Biochemist: What are the two sequences?

Structural biologist: The target is a Rieske (2Fe-2S) ferredoxin from Pseudomonadota: MEFSMEKNLWKKAIAAGEIGLGEMRSVEIGGVNVAIYNVEGRFYATSNICTHEVAFLTEGWLEGKVIECPLHAGQFDVTTGKGLCAPINCDLQTYAVRIVDQDIQVCLDAVTFD

The starting design is a 78-residue minibinder: SPERRREYRRLTREIARLDQQKAEIKRQHQAAKRAAKQSRSSGEKERLEARMARLRAEYRAISRRIRALVARRERLLQ

Folding the sequences together gives this model.
Amino acid sequence: MEFSMEKNLWKKAIAAGEIGLGEMRSVEIGGVNVAIYNVEGRFYATSNICTHEVAFLTEGWLEGKVIECPLHAGQFDVTTGKGLCAPINCDLQTYAVRIVDQDIQVCLDAVTFD
Amino acid sequence: SPERRREYRRLTREIARLDQQKAEIKRQHQAAKRAAKQSRSSGEKERLEARMARLRAEYRAISRRIRALVARRERLLQ
């Protein structure tokens, strides 16, 4: 008896070479707007939608691991999704990232704790 | 309270004004970055990078002001 195959939602997002150090890009993956950040040579991924206001985080300002939303200067740590400014009470959804054959892949089943 | 609602609206307008200033600074920074990348002169690149640094500092100063106003506004909701 064959069981249903386990779903692994790793999706190719973008070639790693397209996102330079300290840069970020938005990509749509499976209907989700994802922001991908290059922080000192490591890639991280979060939802691209600010949790406080409807705004795209990739239109904001990335400094180190801190992304500042373009509206109201809300800040998040892109490595954890954690909001850094009171009164932000909702953290960003984060997604697992891996590099396969020079492509950044993102897993939509990633779980954020906090 | 009507007084708290009026103050909330005043703070919201000031935050919006500062957000617009930040958006302009970001556009200027992006333009300087593109120009620095395309420049074939090391002197011009150096001047553009100095301009980028000044724009970055200005952006951060406005962001600090906005965060203070946002915190004040949120206290009105408590």

Every structure and binding change here is a computational prediction, not an observation.

Biochemist: What does the site look like?

Structural biologist: Two binder helices lie across the target's Trp61, several glutamates and a loop containing Leu71, His72 and Ala73. From the first helix, Asp19 and Lys26 hydrogen-bond to target backbone. From the second, Arg56 and Tyr59 rest on Trp61, Ser63 and Arg67 engage Glu68, and Ile66 and Val70 meet the loop.

Biochemist: What does the first trial, p.Ile15Leu/p.Asp19Tyr/p.Glu74Met, do to the binder?

Structural biologist: Predicted affinity is lower. Leu15 loses the target's His72, and Met74 only grazes its Pro87. Tyr19 lies against the target's Pro70 and Leu71 but gives up aspartate's hydrogen bond to the His72 backbone, which the added packing may not repay.

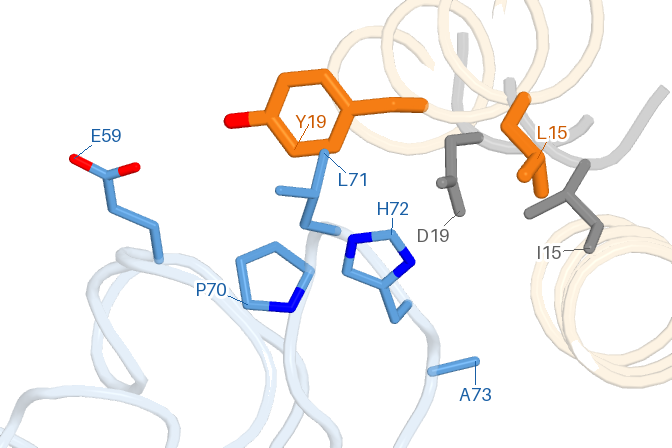
p.Asp19Tyr and p.Ile15Leu near the target's Leu71 and His72, with old side chains gray, new ones orange and target residues blue. Throughout, dashed lines are the polar contacts of just the one model drawn; the text goes by what most predictions agree on, which may be fewer bonds.

Biochemist: And p.Ser63Leu/p.Ile66Met/p.Arg73Gln?

Structural biologist: It is a far poorer predicted binder, with no reliable placement on the target. Leucine cannot make Ser63's hydrogen bond to the target's Glu68, and the longer methionine might crowd the His72 loop.

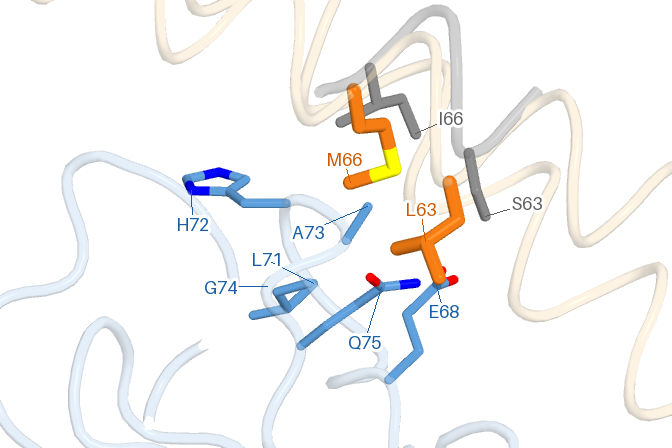
p.Ser63Leu and p.Ile66Met overlaid on the parent's pose, by the target's Glu68, His72 and Ala73.

Biochemist: What about p.Ile66Val?

Structural biologist: Predicted binding is improved, and this becomes the parent sequence. Valine keeps isoleucine's packing against the target's His72 and Ala73 with one carbon fewer, and the binder's Lys26 gains a hydrogen bond to the target's Thr58 backbone. The smaller side chain perhaps lets the helices settle better.

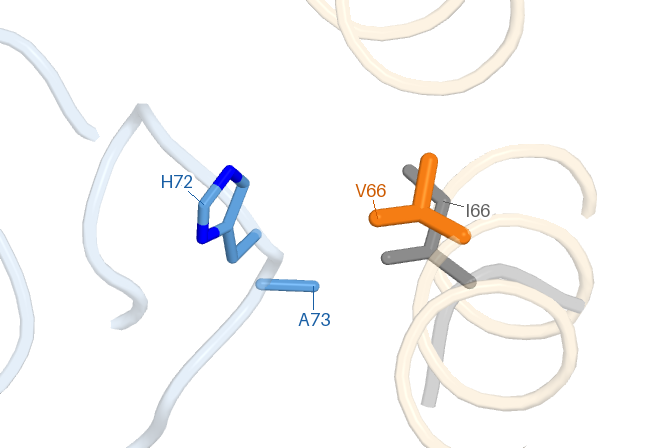
p.Ile66Val beside the target's His72 and Ala73.

Biochemist: How does p.Lys37Arg/p.Arg60Leu/p.Arg67Lys fare?

Structural biologist: Predicted binding is essentially unchanged, so the parent sequence stays. Arg37 gains a salt bridge to the target's Glu23, while position 67 loses one to Glu68. Position 60 has no lasting contact either way.

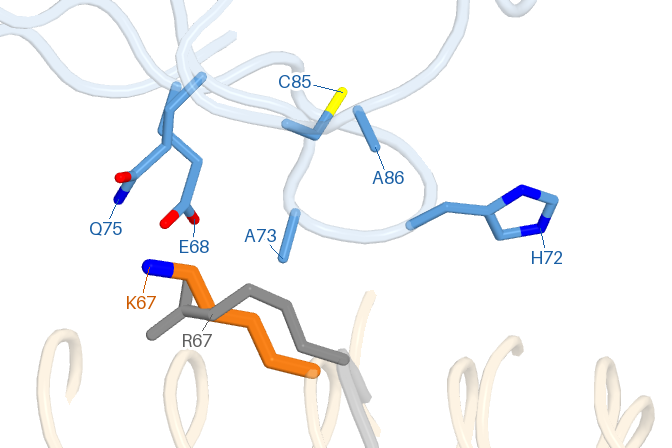
p.Arg67Lys near the target's Glu68 and Ala73.

Biochemist: And p.Asp19Gln/p.Arg56Tyr/p.Ser63Gly?

Structural biologist: That is expected to be a weaker binder. Gln19 bonds to the target's backbone at Leu71 instead of His72. Tyr56 keeps contact with the target's Trp61 but lacks the charge to pair with Glu63, and Gly63 has no hydroxyl for Glu68. Glycine may also loosen the helix.

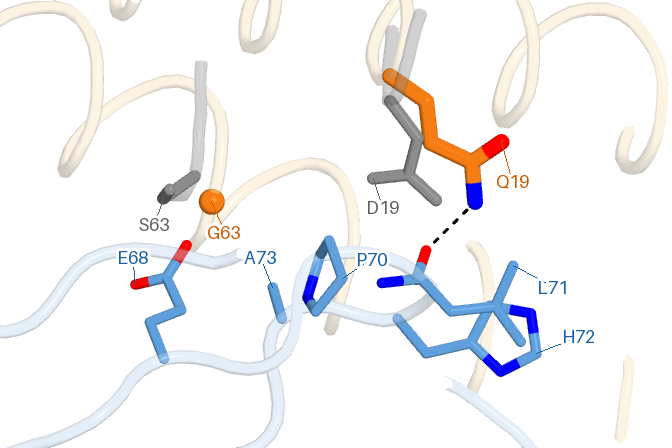
p.Asp19Gln and p.Ser63Gly by the target's Glu68, Leu71 and His72.

Biochemist: What comes of p.Ile15Leu/p.Tyr59Leu/p.Val70Ile?

Structural biologist: Predicted binding is reduced. Leu59 still meets the target's Trp61, but Leu15 has no stable partner and Ile70 keeps His72 while losing Pro87. The binder's unmutated Asp19 also lets go of the Leu71–His72 loop, suggesting a shifted fit.

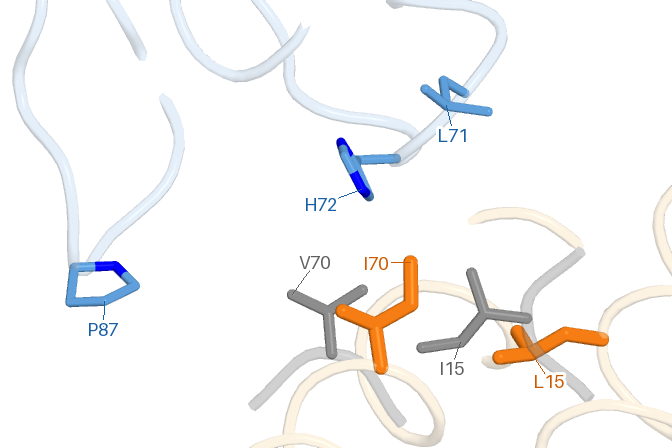
p.Val70Ile and p.Ile15Leu around the target's Leu71, His72 and Pro87.

Biochemist: And p.Lys26Asp/p.Arg56Ile/p.Tyr59Asp/p.Arg67Thr?

Structural biologist: Predicted affinity is much lower, and the binding mode is uncertain. Three positive charges go and two negative ones arrive opposite an acidic surface, so repulsion is plausible. Aspartate also cannot donate Lys26's hydrogen bonds to the target's backbone.

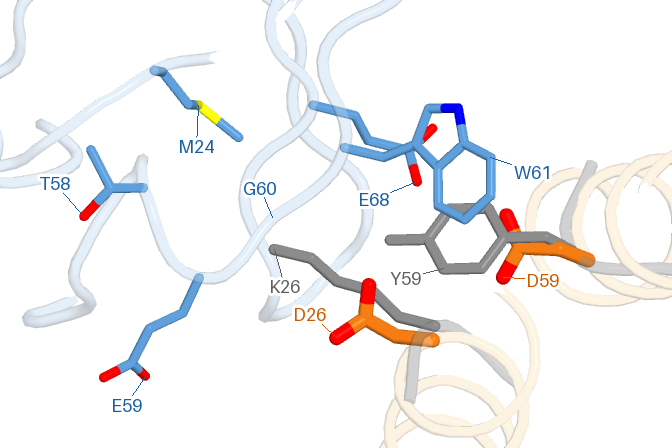
p.Lys26Asp and p.Tyr59Asp overlaid on the parent's pose, near the target's Glu59, Trp61 and Glu68.

Biochemist: What does p.Arg67Lys do alone?

Structural biologist: Predicted affinity is about the same. Lysine stays against the target's Ala73 but drops the salt bridge to Glu68, so that bridge appears dispensable.

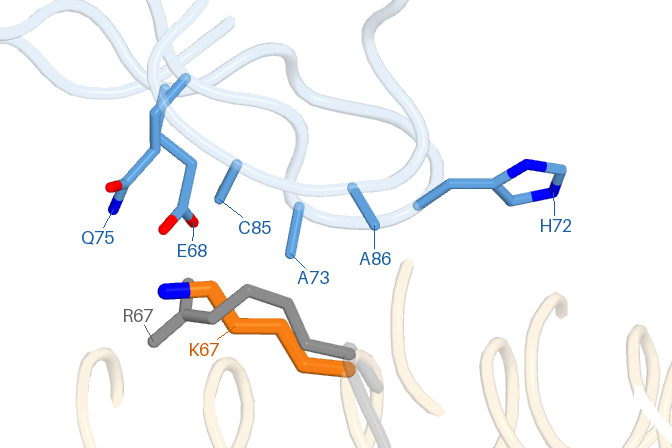
p.Arg67Lys with the target's Glu68, Ala73 and Gln75.

Biochemist: How about p.Ile15Lys/p.Arg56Lys/p.Arg67His/p.Val70Phe?

Structural biologist: It is expected to be a much weaker binder. Lys56 retains the bridge to the target's Glu63, and Lys15 and His67 find new hydrogen bonds to target backbone. But bulky Phe70 trades the target's Pro87 for Leu71, and the binder's Asp19 again loses the loop. The new contacts may come at the expense of the original fit.

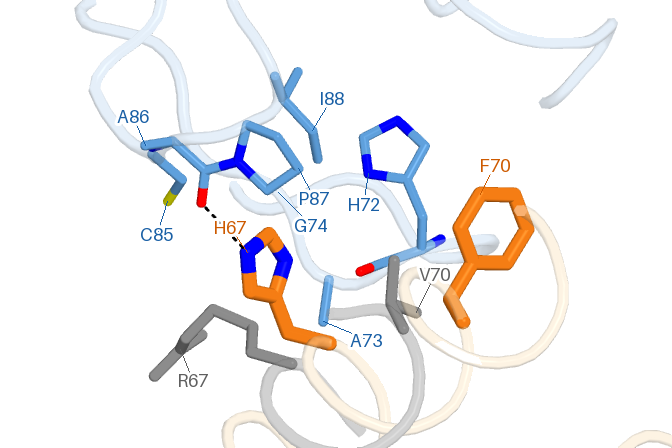
p.Arg67His and p.Val70Phe near the target's His72, Ala86 and Pro87.

Biochemist: And p.Arg73Asn?

Structural biologist: Predicted binding is effectively unchanged. Arginine only brushes the target's His72, so losing that touch seems to cost little.

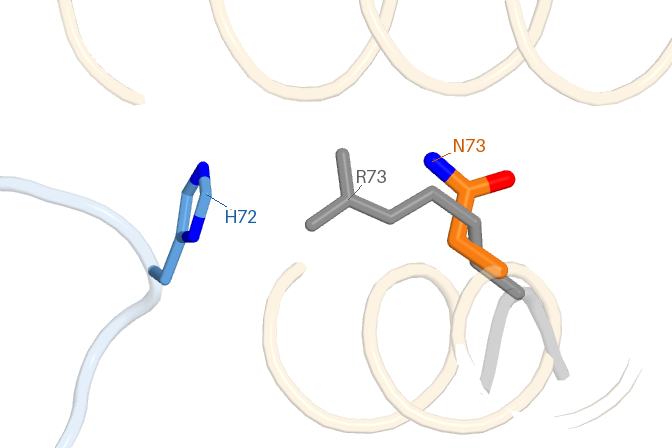
p.Arg73Asn beside the target's His72.

Biochemist: What happens with p.Lys33Arg/p.Arg56Leu/p.Ser63Gly/p.Arg67Asn?

Structural biologist: Predicted binding is sharply reduced, and no convincing complex emerges. Position 33 stays positive, but the side chains that paired with the target's Glu63 and Glu68 from positions 56, 63 and 67 all go, probably too many at once.

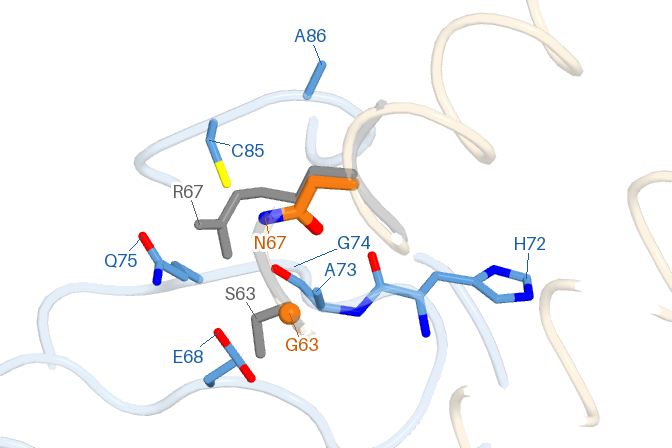
p.Arg67Asn and p.Ser63Gly overlaid on the parent's pose, by the target's Glu68 and Ala73.

Biochemist: And p.Arg60Leu/p.Arg67Lys/p.Arg73Ser?

Structural biologist: This is a better predicted binder and the new parent sequence. Leu60 lightly touches the target's Trp61 and Glu63, Lys67 moves from Glu68 and Ala73 to Gln75, and Ser73 makes no lasting contact. The binder's Glu74 settles against the target's Pro87. The first two mutations appeared in an earlier neutral trial, and the contacts do not clearly explain the gain.

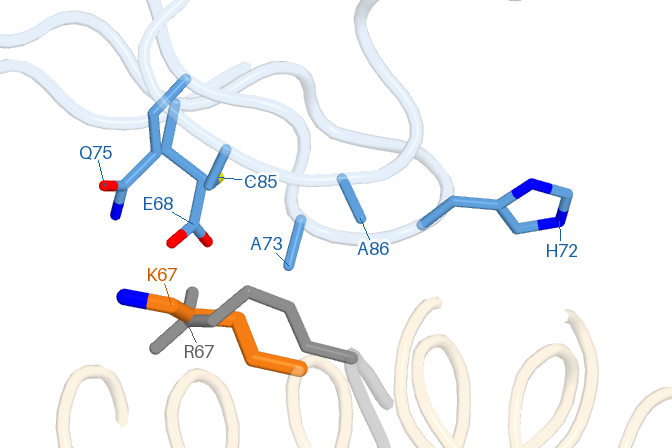
p.Arg67Lys among the target's Glu68, Ala73 and Gln75.

Biochemist: What about p.Lys37Arg/p.Ser39Thr/p.Ile62Thr?

Structural biologist: Predicted affinity stays about level, so these are not kept. Lys37 already pairs with the target's Glu23 in this parent, arginine does likewise, and positions 39 and 62 remain off the interface.

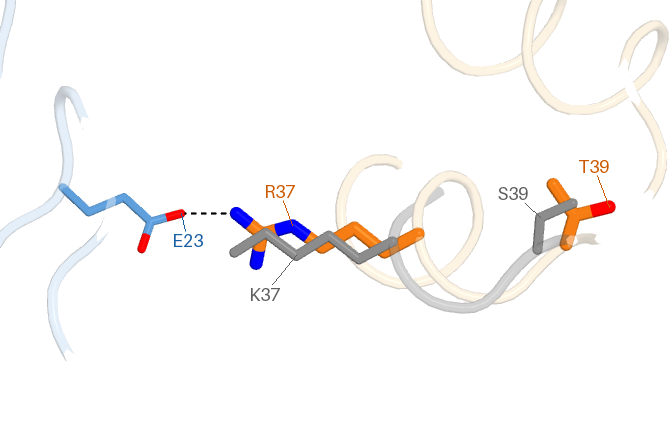
p.Lys37Arg and p.Ser39Thr with the target's Glu23.

Biochemist: And p.Asp19Leu/p.Tyr59Leu/p.Val66Ser?

Structural biologist: Predicted affinity is far lower, with no dependable docked arrangement. Leu19 cannot make aspartate's bond to the target's His72 backbone, Leu59 offers Trp61 no aromatic ring, and Ser66 offers the loop less to pack against. Their shares cannot be separated.

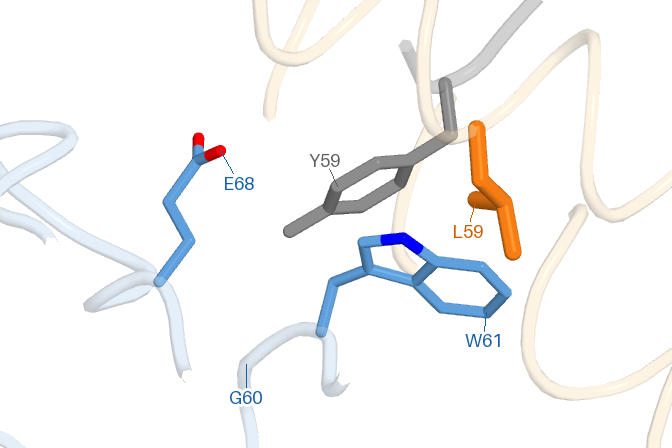
p.Tyr59Leu near the target's Gly60, Trp61 and Glu68.

Biochemist: How does p.Lys37Arg/p.Leu48Ala/p.Val66Ser/p.Lys67Arg fare?

Structural biologist: It is expected to be a stronger binder and becomes the parent sequence. Arg37 and Arg67 keep the lysines' target partners, Glu23 and Gln75, and Ala48 is off the interface. Ser66 loses the target's His72 and only skims Ala73, while the binder's Tyr59 gains packing against the target's Glu68. No single mutation can take credit, but serine is evidently tolerated at 66, which points to the two leucines in the previous trial.

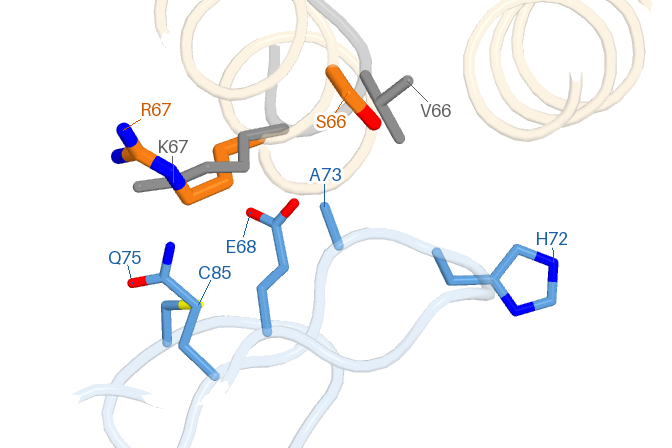
p.Lys67Arg and p.Val66Ser by the target's His72, Ala73 and Gln75.

Biochemist: And p.Lys26His/p.Tyr59Met/p.Ser66Phe?

Structural biologist: It is a much poorer predicted binder, whose position cannot be trusted. Histidine lacks lysine's reach toward the target's Thr58 and Gly60 backbone, methionine lacks tyrosine's hydroxyl for Glu68, and phenylalanine may be too large beside Ala73.

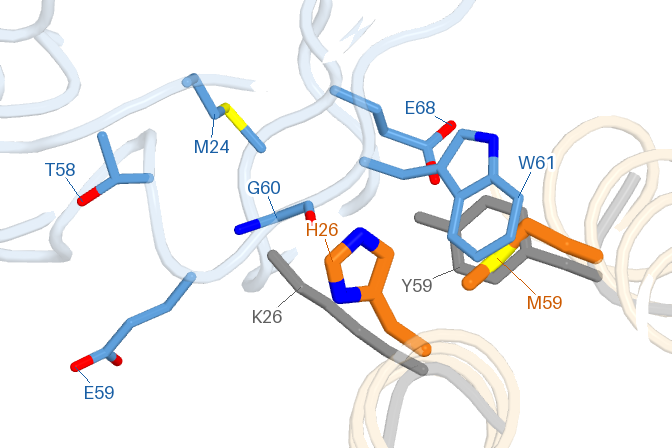
p.Lys26His and p.Tyr59Met overlaid on the parent's pose, near the target's Thr58, Gly60, Trp61 and Glu68.

Biochemist: Which design is best overall?

Structural biologist: The one carrying p.Lys37Arg/p.Leu48Ala/p.Arg60Leu/p.Ile66Ser/p.Arg73Ser relative to the start, with position 67 back to arginine. Its interface is confidently modelled, and its predicted affinity is far higher than the starting design's: SPERRREYRRLTREIARLDQQKAEIKRQHQAAKRAARQSRSSGEKERAEARMARLRAEYLAISRRSRALVARSERLLQ

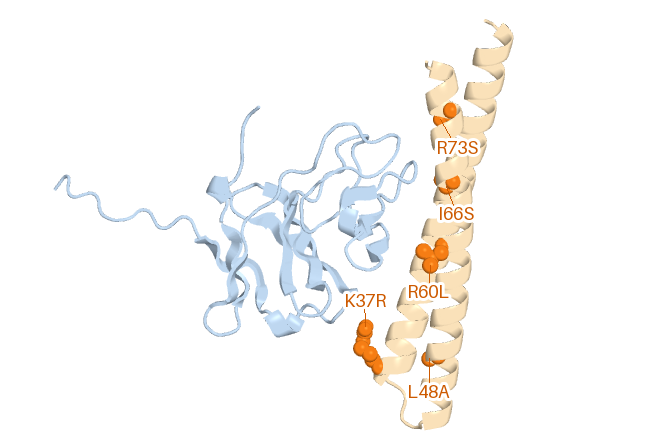
The whole final complex, with the target pale blue, the binder pale orange and side chains that differ from the start as orange spheres.

Biochemist: So what does this target want from a binder?

Structural biologist: The predictions favor keeping the binder's Asp19 and Lys26 for hydrogen bonds to target backbone, Arg56 and Tyr59 against the target's Trp61 and neighbouring glutamates, Ser63's hydroxyl for Glu68, and compact Val70 between His72 and Pro87. Every trial replacing one of these fares worse, though always with other mutations alongside.

They also favor a small side chain at binder position 66, where valine over isoleucine is the only isolated gain. Lysine or arginine suits 37 and 67, and 73 tolerates small polar residues. They argue against bulk facing the target's His72 loop, acidic residues facing its glutamates, and trading hydrogen-bonding side chains for hydrophobic ones.